# Mutations in a nanobody designed against a bacterial addiction module antitoxin

Target, a bacterial addiction module antitoxin (possibly a single domain): MTCYKVELKKSAEKSLLKLPKPVIAKVIDLLQGLVHEPRPSGCKKLTGSTNTYRIRTGDYRVVYSIFDDVLVIDVIKIGHRKEIYKY

Starting nanobody: QLQLVESGGGLVQAGGSLRLSCTASGRGLSMGWFRQGPGKEREFVARIYIKIDYAVYADSVKGRFTISRDNAKNTLYLQMNSLKSEDTAVYYCAATTGRYLAITEEDASWGKGTRVTVSS

Modelled complex:
């Protein structure tokens, strides 16, 4: 079975740790699932990207990039849907 | 690479308890315990995301095992209660390296293991 390494960038981790603890748990479980299924049901590729996807858990969003050639997923952004659009 | 040293294994009667320890030379984002029974593949037991002490357990050990960490001593623990013969295995401590969240064979450091034998 193909296994992806899931890398959590420092900025994404900082954003994760600001969330309510139950939401942090849900996001961590979702990220763990990407190890074996990088494109789970409900994920969407971001318009204009070659390899960047967004998935949801409740009102929260996770943005990540898939590098299939090296089997790596970079988690770029984590946040509430209202906050994640404030670049 | 992290250096991980397990201890606390031994022989115990069914229904008994043991506490395993794992001393680490550093830390990753996640740490965990895995085990390998005779003639079996290594299997997940428990993991913890250490920044918030979020723990996840295999169904076979839920309610009986507790993973915990002493950040000051850089030590991971596994408290094993209500032990059964099927818990007999070599127990391995693992930790992620760099900024990797998931413990996998490729992105983790592994200890040499500590043997737990549960007799009936």
């Amino acid at each position: 079975m193909t296994c992806y390494k899931v890398e959590l960038k420092k900025s994404a981790e900082k954003s994760l740790l600001k969330l309510p603890k139950p939401v942090i748990a849900k996001v961590i479980d979702l990220l763990q699932g990407l190890v074996h299924e990088p494109r789970p049901s409900g994920c969407k590729k971001l318009t204009g990207s070659t390899n960047t996807y967004r998935i949801r858990t409740g009102d929260y969003r996770v943005v990540y990039s898939i590098f299939d050639d090296v089997l790596v997923i970079d988690v770029i952004k984590i946040g509430h849907r209202k906050e994640i659009y404030k670049y | 690479q992290l250096q991980l040293v397990e201890s606390g294994g031994g022989l115990v009667q069914a229904g008994g308890s043991l506490r395993l320890s794992c001393t680490a030379s550093g830390r990753g984002l996640s740490m965990g315990w895995f085990r390998q029974g005779p003639g079996k593949e290594r299997e997940f037991v428990a993991r913890i995301y250490i920044k918030i002490d979020y723990a996840v357990y295999a169904d076979s050990v839920k309610g009986r095992f507790t993973i915990s960490r002493d950040n000051a001593k850089n030590t991971l623990y596994l408290q094993m209660n209500s032990l059964k013969s099927e818990d007999t295995a070599v127990y391995y401590c693992a930790a992620t390296t760099g900024r990797y969240l998931a413990i996998t064979e490729e992105d983790a450091s592994w200890g040499k293991g500590t043997r737990v034998t549960v007799s009936s």

The target site comprised a strand running from Lys5 to Leu8 and neighbouring helices, where hydrophobic Leu17, Ile24, Ile28 and Leu31 lay among polar Glu13, Asp29 and Gln32. The binder approached mainly through its second and third complementarity-determining regions (CDR2 and CDR3). Residues are numbered sequentially along each chain, not by an antibody scheme. All structures and rankings came from prediction, and no affinity was measured.

## Alanine in place of Tyr49

Alanine in place of Tyr49, in CDR2, ranked far below the start, which remained the working design. The tyrosine had hydrogen-bonded to target Glu13 and rested against Ile28. Alanine lacks both ring and hydroxyl, and the candidate could not be placed reliably on the target.

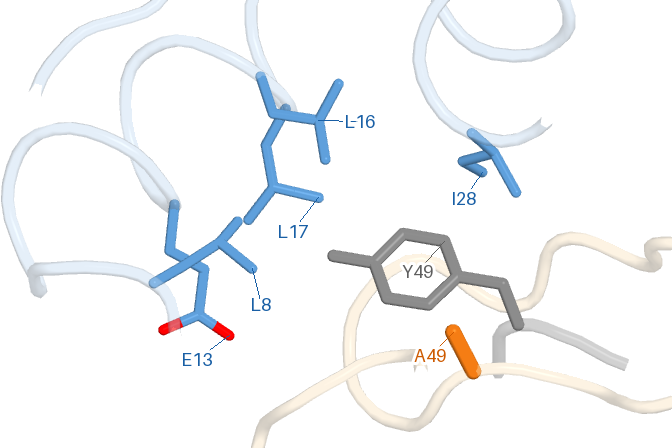
Alanine (orange) in place of binder Tyr49 (gray), with target residues including Glu13 and Ile28 in blue. The close-ups each come from a single predicted structure, whose polar contacts are dashed; the discussion ignores those that don't recur across predictions.

## Leucine in place of Ile52

Leucine in place of Ile52, also in CDR2, was predicted to weaken binding and was dropped. Isoleucine had touched target Ile24. Leucine is similarly hydrophobic but branches differently, and its modelled complex was too uncertain to explain the decline.

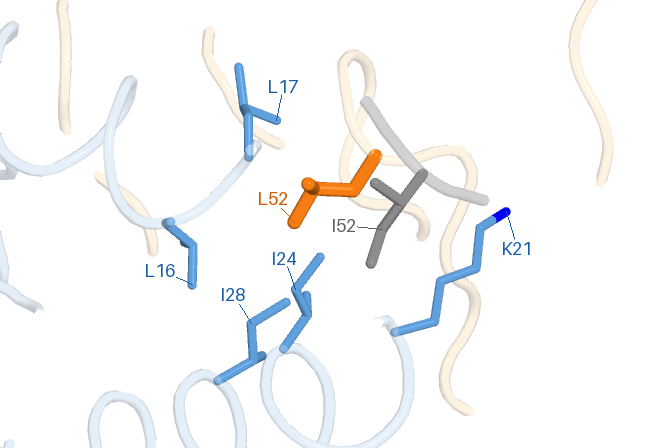
Leucine in place of binder Ile52, with target Leu17, Lys21 and Ile24.

## Glycine in place of Glu106

With glycine in place of Glu106, in CDR3, the candidate ranked higher and became the working design. Neither residue contacted the target consistently, so any benefit of removing the charge or freeing the backbone was presumably indirect.

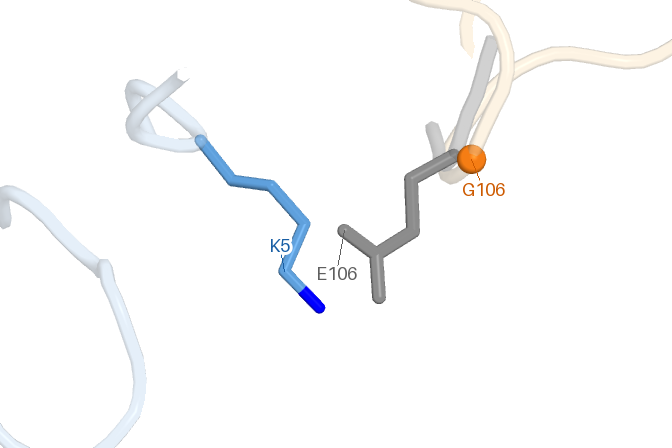
Glycine in place of binder Glu106, with target Lys5.

## Phenylalanine in place of Tyr49

Phenylalanine in place of Tyr49 ranked far lower and was not kept. It preserved the ring that had met target Ile28 but removed the hydroxyl bonded to Glu13, and no dependable binding mode emerged. Together with the alanine result, this suggested that the hydroxyl mattered.

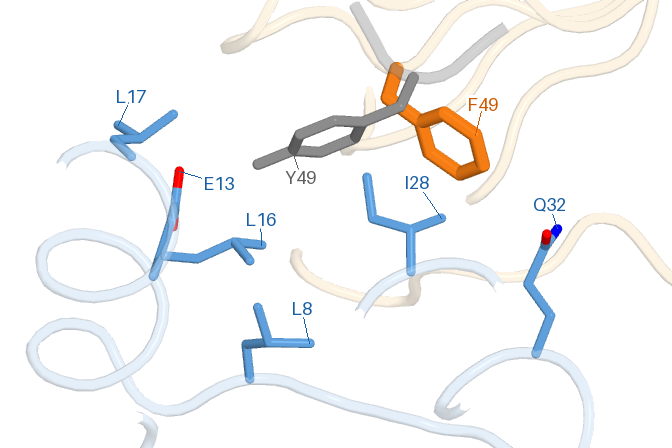
Phenylalanine in place of binder Tyr49, with target Glu13, Ile28 and Gln32.

## Phenylalanine in place of Ile52

Phenylalanine in place of Ile52 was predicted to strengthen binding and was carried forward. In the working design, isoleucine had touched target Lys21 and Ile24, with a backbone hydrogen bond to Lys21. The ring instead spanned target Leu8, Leu16, Leu17, Ile24 and Ile28, plausibly burying more hydrophobic surface. Binder Tyr49 switched its hydrogen bond from target Glu13 to Gln32.

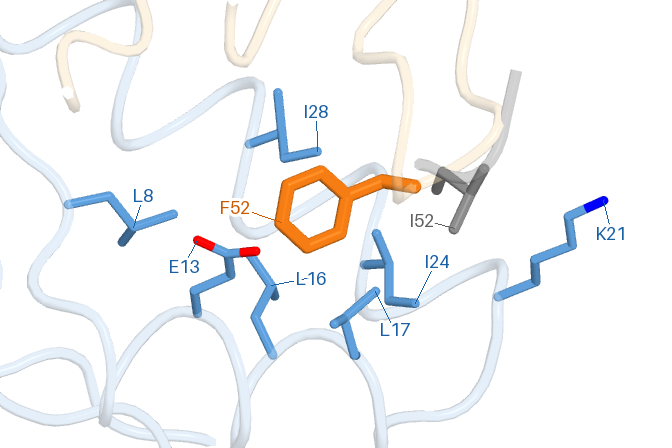
Phenylalanine in place of binder Ile52, with target Leu8, Leu16, Leu17, Ile24 and Ile28.

## Arginine in place of Tyr54

Arginine in place of Tyr54, in CDR2, lowered the ranking sharply and was discarded. Tyrosine had lain along target Ala25, Ile28 and Asp29, hydrogen-bonding to the last. Although arginine could in principle pair with that aspartate, no reliable complex was predicted, suggesting that this helix face suited an aromatic ring.

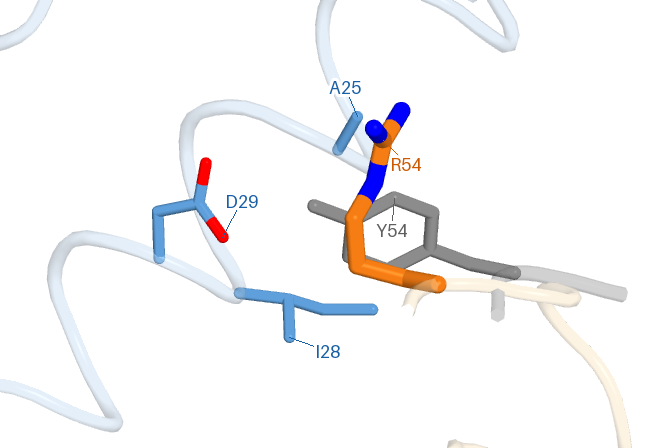
Arginine in place of binder Tyr54, with target Ala25, Ile28 and Asp29.

## Lysine in place of Arg99

Lysine in place of Arg99, in CDR3, was predicted to weaken binding greatly, so arginine stayed. Arginine had hydrogen-bonded to the backbone of target Leu8 and formed a salt bridge with Glu13. Lysine paired with target Glu7 instead, and binder Leu29 lost contact with target Leu8. Positive charge alone apparently could not replace the guanidinium group.

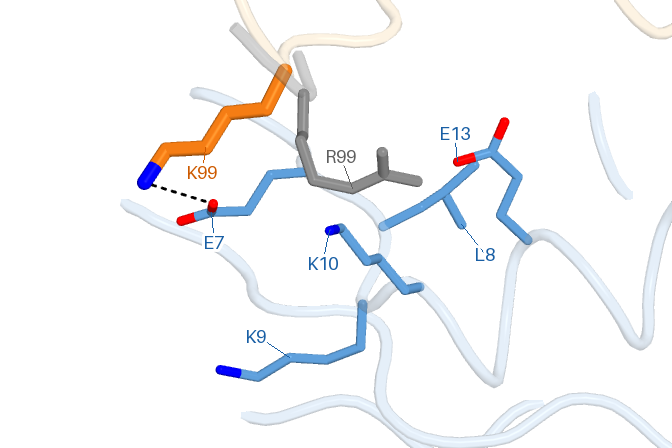
Lysine in place of binder Arg99, with target Glu7, Leu8 and Glu13.

## Serine in place of Asp107

Serine in place of Asp107, in CDR3, ranked far higher and entered the working design. Both residues lay against target Lys5, and the aspartate had formed no salt bridge with it. Binder Thr104 gained contact with target Val35, so the small neutral side chain may have let the loop settle differently.

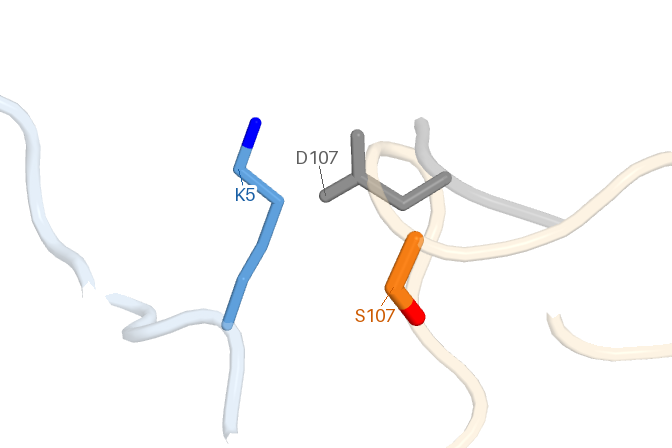
Serine in place of binder Asp107, with target Lys5.

## Valine in place of Leu101

Valine in place of Leu101, in CDR3, left the ranking essentially unchanged and was not adopted. The backbone hydrogen bond to target Val6 persisted, while packing shifted from target Leu31 to Val6 and Leu8. One hydrophobic arrangement seemed to compensate for the other.

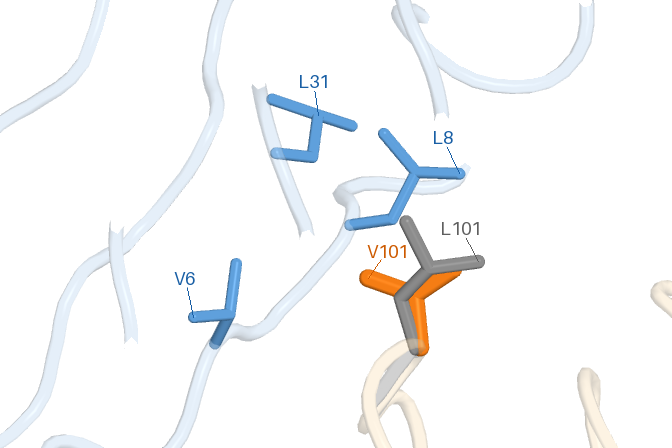
Valine in place of binder Leu101, with target Val6, Leu8 and Leu31.

## Tyrosine in place of Arg47

The candidate with tyrosine in place of Arg47, at the start of CDR2, ranked lower and was set aside. Either side chain touched target Gln32, but binder Phe52 lost its contacts with target Leu8 and Leu16. The rigid ring may have displaced the loop.

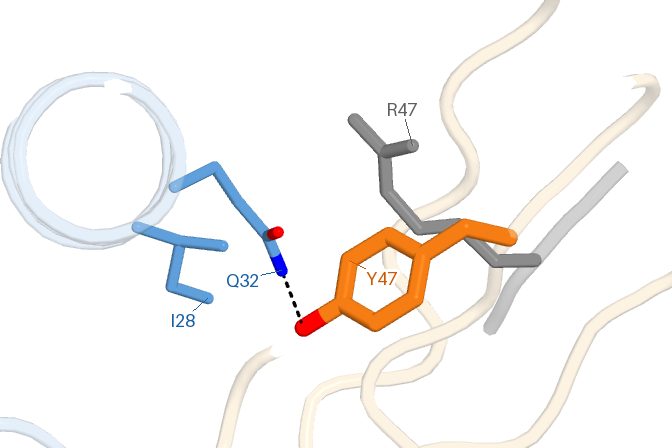
Tyrosine in place of binder Arg47, with target Ile28 and Gln32.

## Threonine in place of Phe52

Threonine in place of Phe52 ranked about level with the working design, which kept phenylalanine. Of the target's hydrophobic patch, threonine reached only Ile24. Polar contacts may have offset the loss: binder Arg47 gained a salt bridge to target Asp29 and a hydrogen bond to Gln32, while binder Tyr49 switched back to target Glu13.

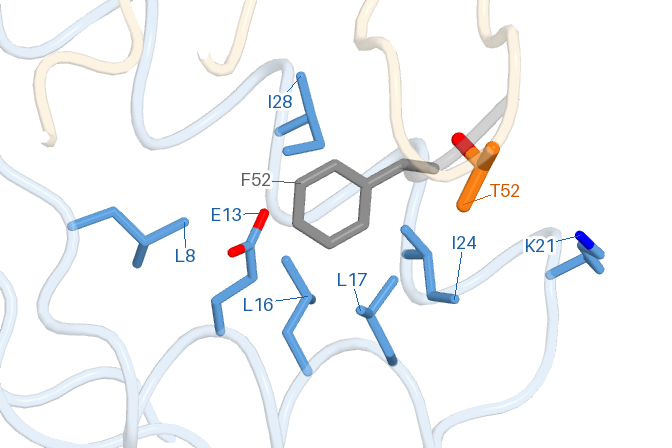
Threonine in place of binder Phe52, with target Leu16, Leu17, Ile24 and Ile28.

## Histidine in place of Ala102

Histidine in place of Ala102, in CDR3, made little difference to predicted binding and was not retained. Alanine had only grazed target Val6, Gln32 and Val35. Histidine pressed against these, reached Ile28 and Leu31, and hydrogen-bonded to Gln32. These gains were perhaps cancelled as binder Tyr49 lost its bond to target Gln32 and binder Thr104 left target Val35.

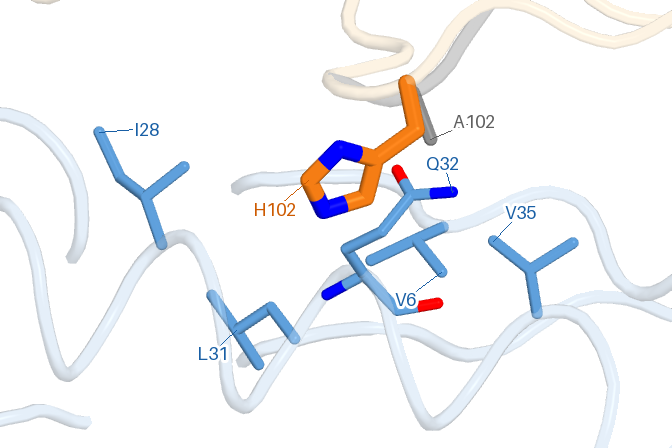
Histidine in place of binder Ala102, with target Val6, Ile28, Leu31, Gln32 and Val35.

## Arginine in place of Ser107

Predicted binding weakened greatly with arginine in place of Ser107, and serine was kept. Arginine reached target Leu71 and hydrogen-bonded to the Cys3 backbone, but brought its positive charge close to target Lys5. Repulsion probably outweighed the added contacts.

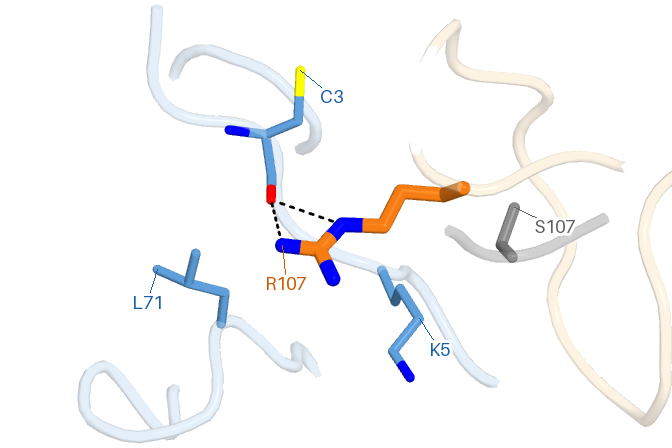
Arginine in place of binder Ser107, with target Cys3, Lys5 and Leu71.

## Glutamine in place of Leu101

Glutamine in place of Leu101 ranked far lower and was rejected. Leucine had paired its backbone with target Val6 and leaned on Leu31, whereas the new candidate had no well-defined placement. A polar amide was probably costly to bury in these hydrophobic surroundings.

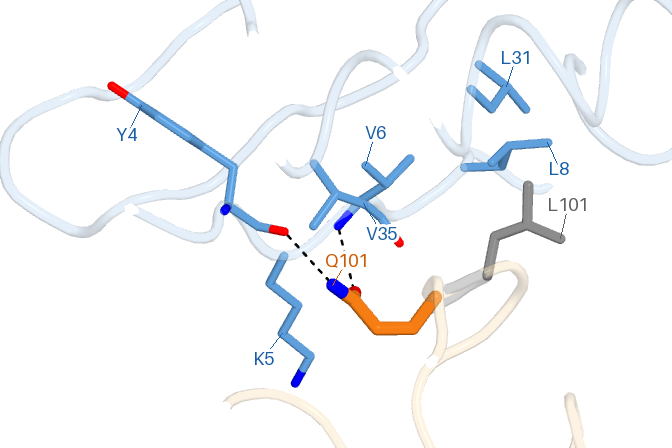
Glutamine in place of binder Leu101, with target Val6, Leu8 and Leu31.

## Glutamate in place of Arg99

Glutamate in place of Arg99 was predicted to weaken binding severely and was dropped. The hydrogen bonds to target Leu8 and the salt bridge to Glu13 disappeared, leaving glancing contacts along the strand and at Lys10. As with lysine, the result pointed to a need for arginine's reach and hydrogen-bond donors.

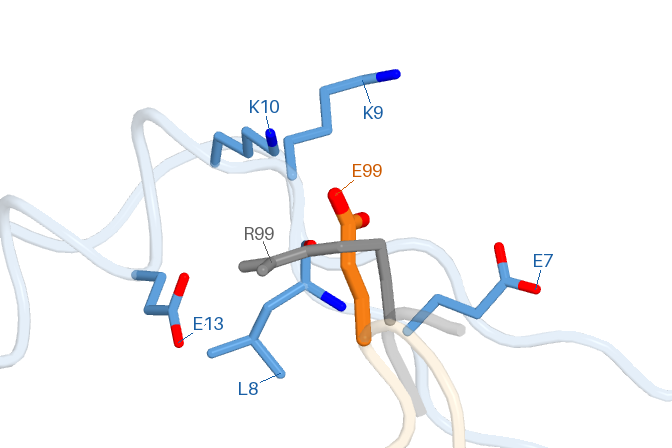
Glutamate in place of binder Arg99, with target Glu7, Leu8, Lys10 and Glu13.

## Arginine in place of Gly106

Arginine in place of Gly106 ranked lower, so glycine remained. Glycine had scarcely met target Lys5. Arginine hydrogen-bonded to the backbones of target Cys3, Val70 and Leu71 but lay against the like-charged Lys5. Since glycine also outranked glutamate, small size or flexibility may have mattered alongside charge.

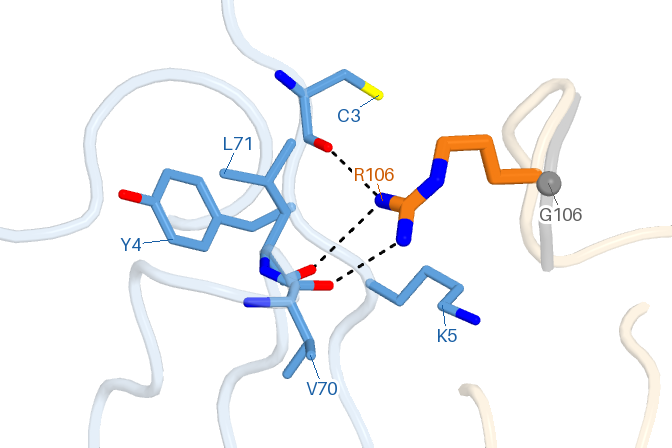
Arginine in place of binder Gly106, with target Cys3, Lys5, Val70 and Leu71.

## Threonine in place of Ala102

The ranking held roughly steady with threonine in place of Ala102, and alanine was retained. Threonine firmed up the light contacts with target Val6, Gln32 and Val35 and hydrogen-bonded to the Val6 backbone. Binder Thr104 again lost target Val35, possibly offsetting the gain.

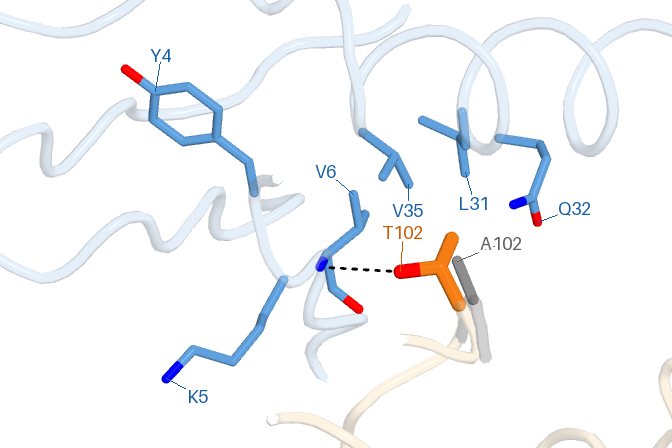
Threonine in place of binder Ala102, with target Val6, Gln32 and Val35.

## Methionine in place of Leu101

Methionine in place of Leu101 was predicted to weaken binding and was not adopted. It kept the backbone bond to target Val6 and extended its packing beyond Leu31 to Val6, Leu8 and Ile28. Binder Phe52, however, lost target Leu8 and Leu16, suggesting that the longer side chain competed for the same surface.

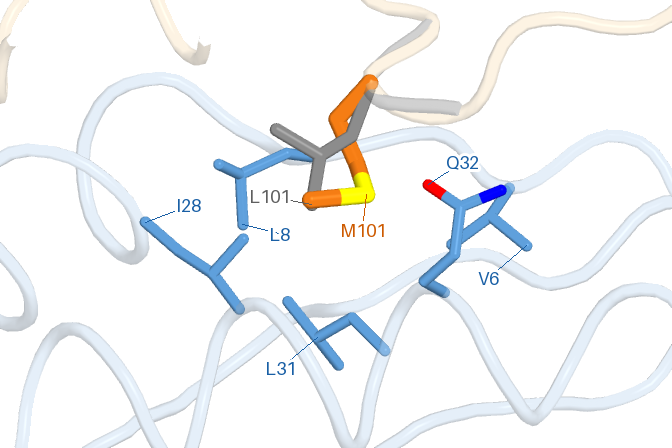
Methionine in place of binder Leu101, with target Val6, Leu8, Ile28 and Leu31.

## The final design and the target's preferences

The best design overall carried phenylalanine in place of Ile52, glycine in place of Glu106 and serine in place of Asp107. It ranked far above the start, and its interface was predicted with confidence.

Final nanobody: QLQLVESGGGLVQAGGSLRLSCTASGRGLSMGWFRQGPGKEREFVARIYIKFDYAVYADSVKGRFTISRDNAKNTLYLQMNSLKSEDTAVYYCAATTGRYLAITEGSASWGKGTRVTVSS

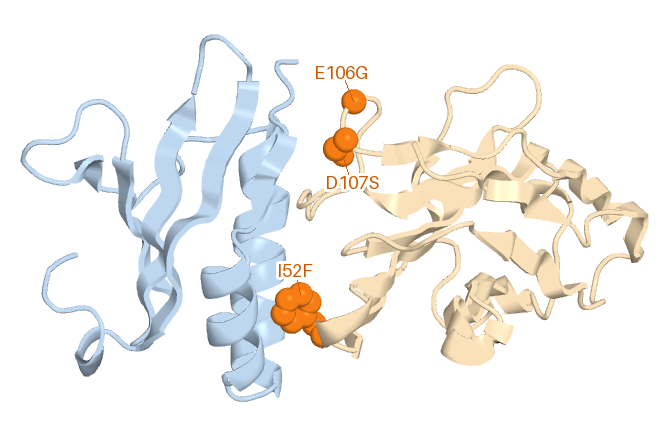
The final complex, with the target in pale blue, the binder in pale orange and the side chains that differ from the start as orange spheres.

Along the target strand, the predictions favored backbone pairing through binder positions 99 and 101. Position 99 called for arginine, which also bridged to target Glu13, over lysine or glutamate. Position 101 suited a branched hydrophobic residue, leucine or valine, over methionine and especially glutamine.

Against the helices, the predictions favored tyrosines at binder positions 49 and 54, each combining ring packing with a hydrogen bond, and arginine over tyrosine at 47. Phenylalanine at 52 covered the hydrophobic patch, although threonine ranked similarly, and leucine was disfavored.

Binder position 102 accepted alanine, threonine or histidine, with no gain from extra contacts. Near target Lys5, the predictions favored small, uncharged residues, glycine at binder position 106 and serine at 107, and argued against both the original acidic side chains and arginine.